User: How does a small protein grip a surface of β-strands where greasy side chains lie among charged and polar ones? Covering hydrocarbon is favorable, but stripping water from a charge is costly. The target is Tubby C 2 from Eubacteriales, and the design is a 76-residue minibinder.

Target: MKYFIKRDVCADFGAFEIYDETGIEKYLAEFSKSKRSRKIIIHSADEIFVKIRCLSVSNIIACNINAGGKKMRILMGVNRNELVCICSGVNWKICGNIAQKSFSVQDVDNTVIAVQKRVFSSTESYELDVFSPSNELLSISVAVCINMLNTVDNPVRQAV

Starting binder: MTQEELEKIIEEKVKYLRENGEDAMALELTVRDEDGNEIIIKVVVFDDGSSIYFYLSEDGIKFYDSLDGFEILSVN

Model: It has to match both shape and chemistry. Every structure here is computed, and every outcome is judged from the modelled interface rather than measured. Each mutant of the binder is compared with the parent, the best design so far.

User: Which way does binding move with F54→L?

Model: Neither way, in the prediction. On the binder's third strand, F54 rests against target I60 and L75, and leucine reaches both, so a branched hydrocarbon seems able to replace the ring. The parent stays.

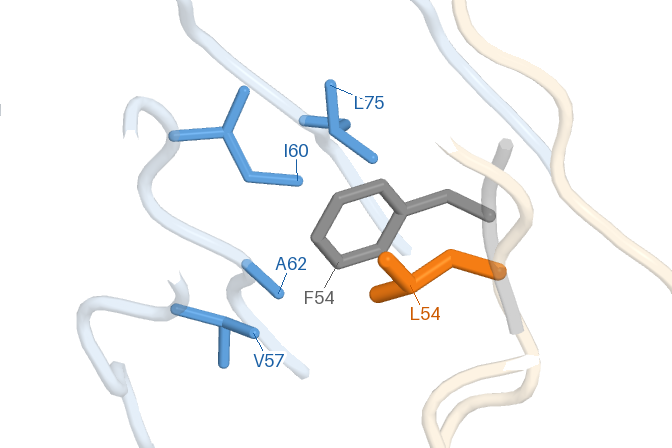
F54→L is shown with the old side chain gray, the new one orange, and target V57, I60, A62 and L75 blue. These views use one predicted model apiece and draw its polar contacts as dashes; some don't hold up in repeat predictions, and the text doesn't count them.

User: Is binding increased, decreased or unchanged by V44→E?

Model: Predicted binding is decreased. V44, on the second strand, nestles among target L55, V57 and A62, whereas glutamate cannot be placed reliably. Burying a charge in that nonpolar patch is the likely cost. Valine stays.

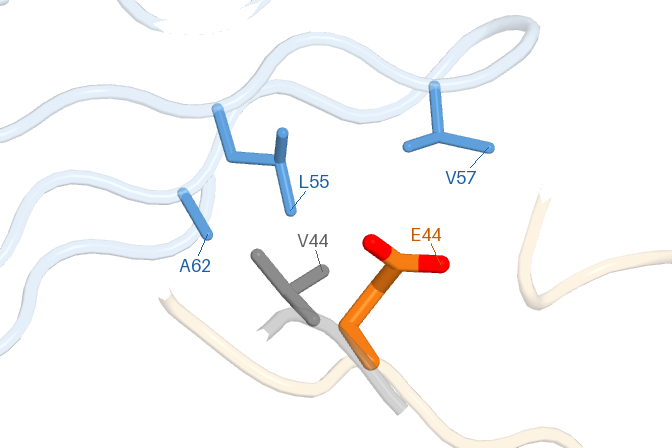
V44→E is shown with target L55, V57 and A62.

User: Does M25→Y make this a better binder?

Model: Yes, a far better one by prediction, and it becomes the parent. M25, on the first strand, lies against target R36 and L55, while tyrosine only grazes L55, which hardly explains the gain. The benefit may be indirect: binder D23 now hydrogen-bonds to target S37, forms a salt bridge with K39 and leans on R53.

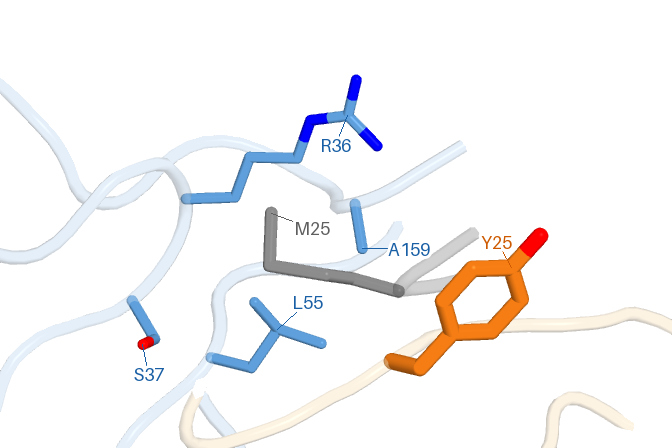
M25→Y is shown with target R36, S37, L55 and A159.

User: Would F54→M be preferred over this parent?

Model: No, the parent is predicted to bind far better and is retained. Its F54 covers target V57, I60 and L75, while methionine's placement is uncertain. Since leucine is tolerated in the starting design, this spot may need a hydrophobic group with a firmer shape than flexible methionine offers.

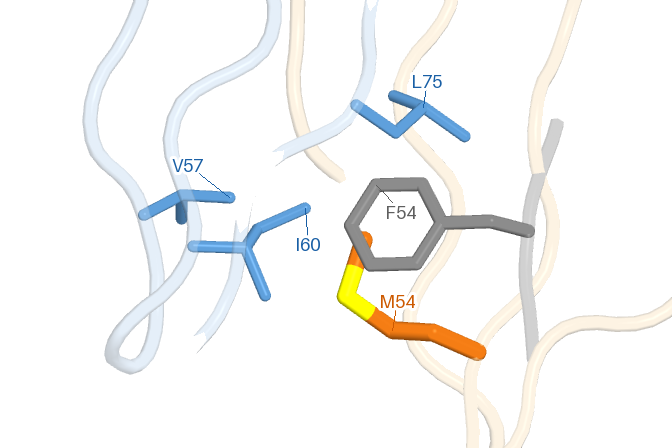
F54→M is shown with target V57, I60 and L75.

User: Consider F63→P. Does it raise, lower or preserve binding?

Model: It raises predicted binding and is carried forward. F63, on the fourth strand, spreads over target R73, L75, I86, C87 and S88. Proline keeps only I86, while binder I61 gains target L75. The contacts alone don't explain the improvement, though proline's constrained backbone might help seat the strand.

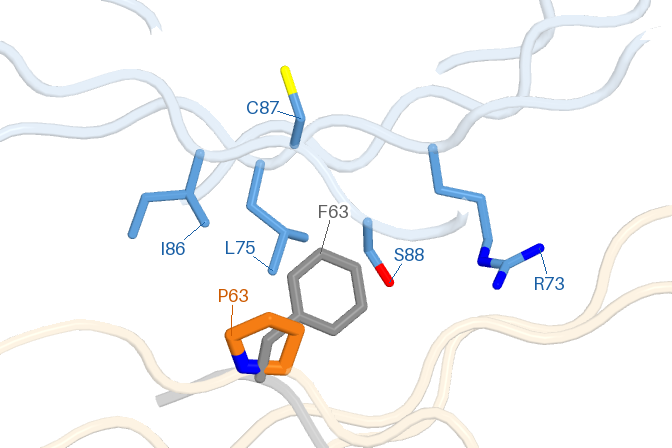
F63→P is shown with target R73, L75, I86, C87 and S88.

User: Does G60→E improve binding, or is it a liability?

Model: It improves modelled binding and joins the parent. Both residues, on the fourth strand, merely brush target N79. Elsewhere, binder F46 regains target C54 and L55, and binder D47 pairs with target K39, although some other contacts lapse. That suggests a shift in how the binder sits.

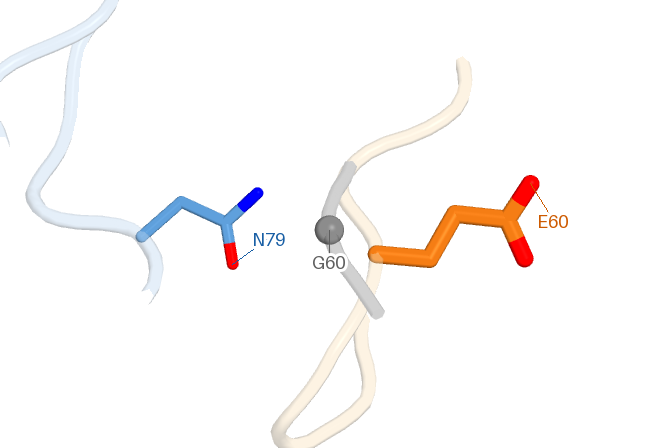
G60→E is shown with target N79.

User: In which direction does G69→D move binding?

Model: No change is predicted, so glycine stays. Neither residue at this loop position keeps in touch with the target, which probably leaves the added charge without a partner.

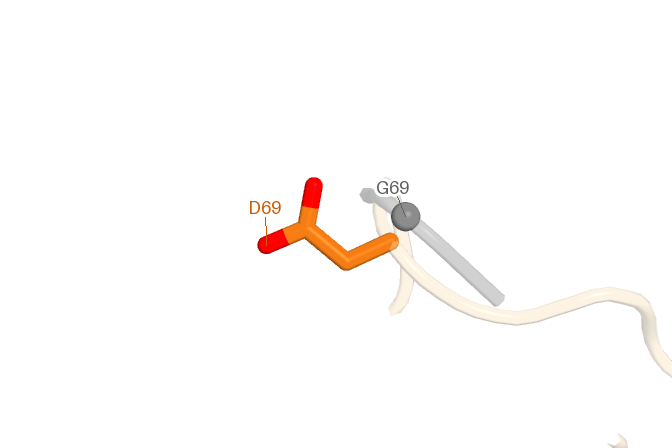
G69→D is shown with no target residue near enough to draw.

User: How would you classify the effect of K42→H?

Model: Computed binding is essentially unchanged. K42, on the second strand, hydrogen-bonds to target S58, while histidine only skims V57 and S58. The bond appears to be worth little, perhaps because water competes for it. Lysine remains.

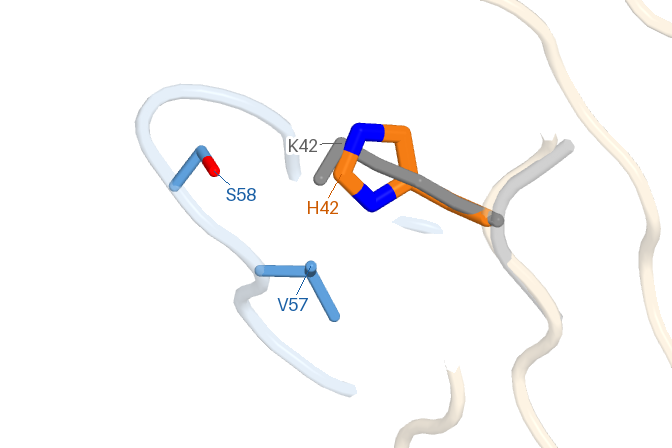
K42→H is shown with target V57 and S58.

User: Is the L56→S mutant a better binder?

Model: No, it is predicted to be no different. Leucine and serine both meet target I60 from the third strand, so a large greasy group seems unnecessary here. The parent keeps leucine.

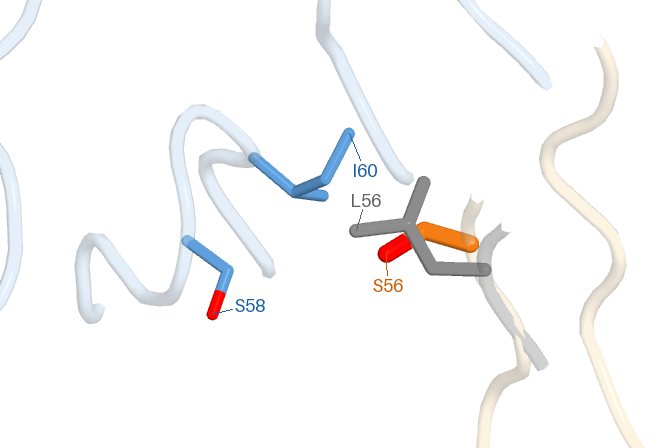
L56→S is shown with target S58 and I60.

User: Would F46→V be preferred for engaging the target?

Model: No, the parent is expected to bind far better and stays. From the second strand, F46 spans target R53, C54, L55 and N64, but valine reaches only R53. Binder D23 and D47 also lose their salt bridges to target K39. The ring plausibly supplies packing and positions the nearby acids as well.

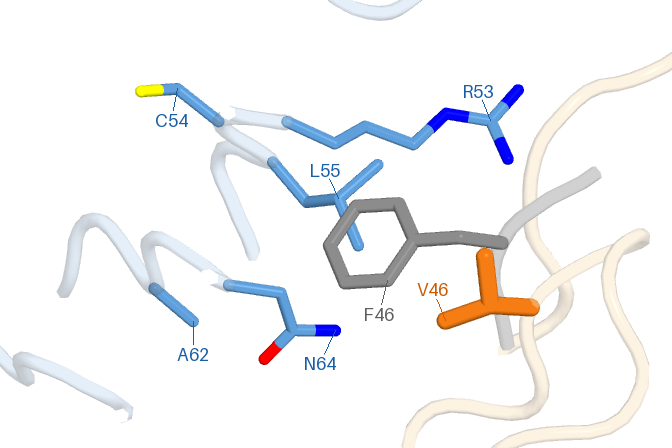
F46→V is shown with target R53, C54, L55, A62 and N64.

User: Does V75→A raise, lower or preserve binding?

Model: It preserves predicted binding and is not adopted. Neither side chain at this fifth-strand position makes lasting contact with the target, so trimming it presumably takes nothing from the interface.

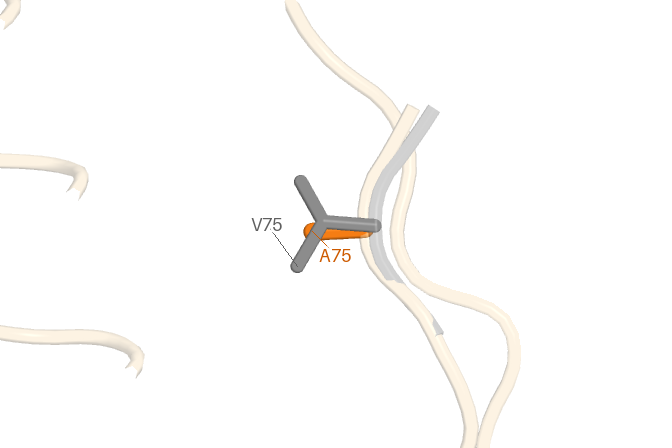
V75→A is shown with no target residue close enough to include.

User: Is S50→R an improvement or a liability?

Model: It's a predicted liability, so serine stays. S50, on the third strand, hydrogen-bonds to target N64. Arginine gives up that bond and brings a positive charge near target K71. Repulsion and the lost bond may both contribute.

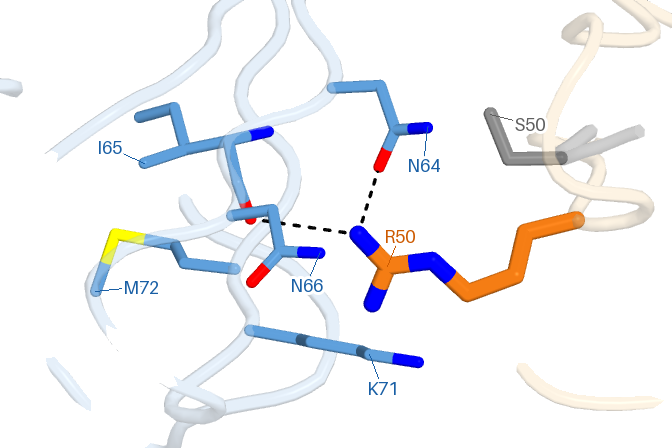
S50→R is shown with target N64, I65, N66, K71 and M72.

User: Which way does binding go with V44→A?

Model: It holds about level in the prediction, and valine is kept. In this parent V44 sits against target L55, while alanine lightly touches L55, V57 and A62. Given the glutamate result, the position seems to accept lost bulk more readily than added negative charge.

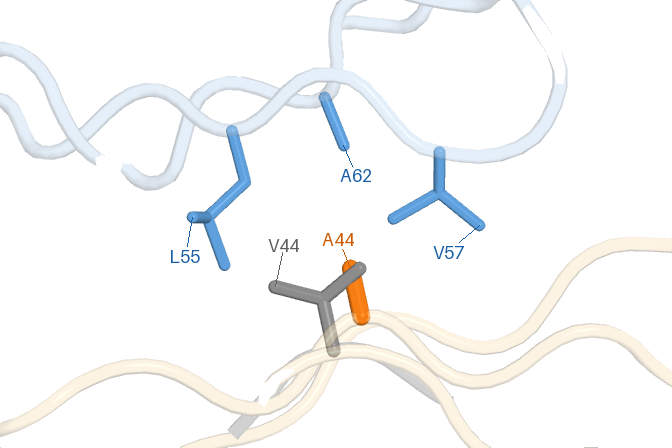
V44→A is shown with target L55, V57 and A62.

User: Does I61→A leave binding increased, decreased or unchanged?

Model: Decreased, as modelled. I61, on the fourth strand, fits against target I60, L75 and I86, which alanine scarcely reaches. Binder F54 also loses target I60. The short side chain probably leaves this hydrophobic cluster underfilled. Isoleucine stays.

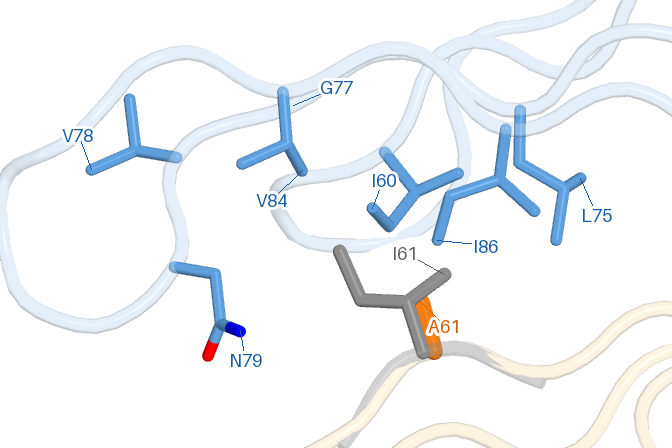
I61→A is shown with target residues including I60, L75 and I86.

User: Does F46→G make a better binder?

Model: No, a far worse one by prediction, and F46 is retained. The ring's coverage of target R53, C54, L55 and N64 shrinks to a faint touch on N64. Salt bridges from binder D47 to target K39 and from binder D48 to target R53 also disappear. As with valine, removing the ring appears to unsettle neighboring charge pairs.

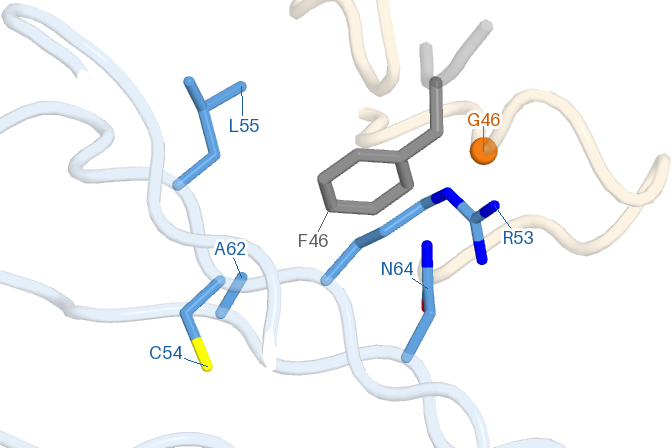
F46→G is shown with target R53, C54, L55, A62 and N64.

User: Would the P63→E mutant be preferred over the parent?

Model: No, the parent has better predicted binding and keeps its place. Its P63 lies on target L75, I86 and S88. Glutamate keeps L75, forms a salt bridge with target R73 and hydrogen-bonds to S88, but loses I86. Binder F46 also slips off target C54 and L55. Since proline outperforms phenylalanine too, backbone shape may matter more here than added side-chain interactions.

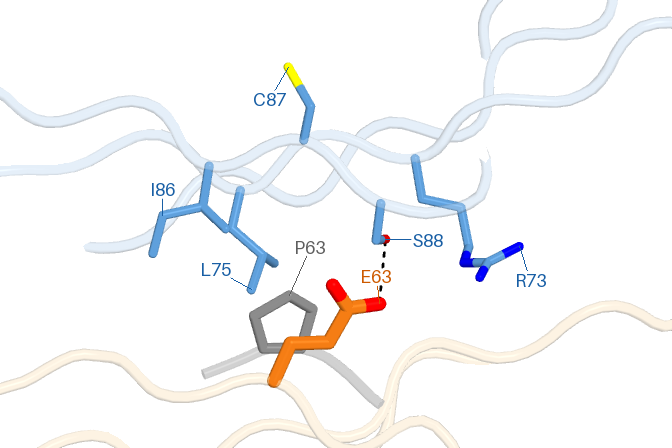
P63→E is shown with target R73, L75, I86, C87 and S88.

User: Consider Y25→F. Is binding raised, lowered or preserved?

Model: Preserved, in the prediction, so tyrosine stays. Tyrosine grazes target L55, and phenylalanine grazes L55 and R36. The hydroxyl looks dispensable, which suggests that the advantage over methionine comes from the ring.

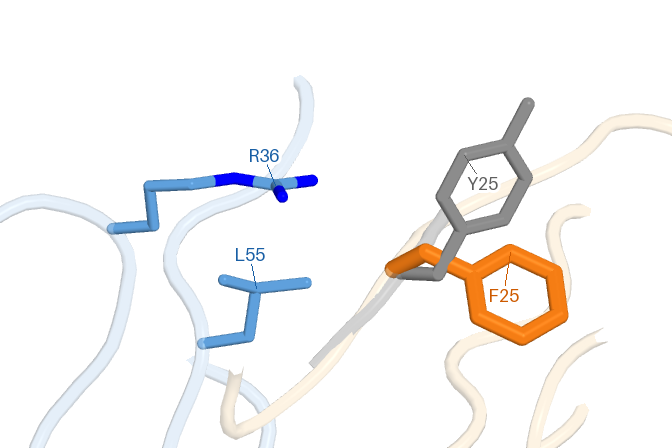
Y25→F is shown with target R36 and L55.

User: Which design comes out best overall?

Model: The one carrying M25→Y, G60→E and F63→P. It is predicted to bind far better than the starting design, and its interface is modelled with confidence.

Final binder: MTQEELEKIIEEKVKYLRENGEDAYALELTVRDEDGNEIIIKVVVFDDGSSIYFYLSEDEIKPYDSLDGFEILSVN

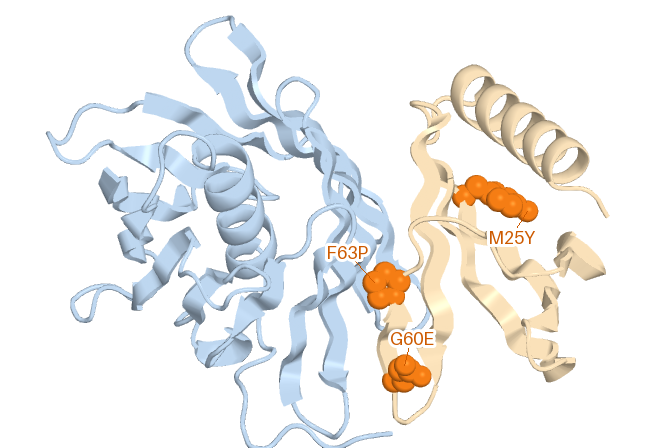
The final complex is shown with the target pale blue, the binder pale orange, and side chains that differ from the start as orange spheres.

User: What does this target want from a binder?

Model: The predictions favor a hydrophobic strand face bordered by acids. Binder F46 supplies a broad ring over target R53, C54, L55 and N64. Binder F54 and I61 supply nonpolar bulk around target I60 and L75, with leucine a possible alternative at 54. Around these, binder D23, D47, D48, D59 and D65 pair with the target's basic K39, R53, R73 and R80, though no mutation tests those acids directly.

On the binder, the predictions also favor an aromatic ring at 25, glutamate at 60 and proline at 63, possibly all through indirect effects, along with a small nonpolar residue at 44 and serine at 50. Positions 42, 56, 69 and 75 tolerate the substitutions tried. They disfavor shrinking F46 or I61, putting methionine at 54, placing glutamate at 44 or 63, and bringing arginine at 50 close to the target's own positive charge.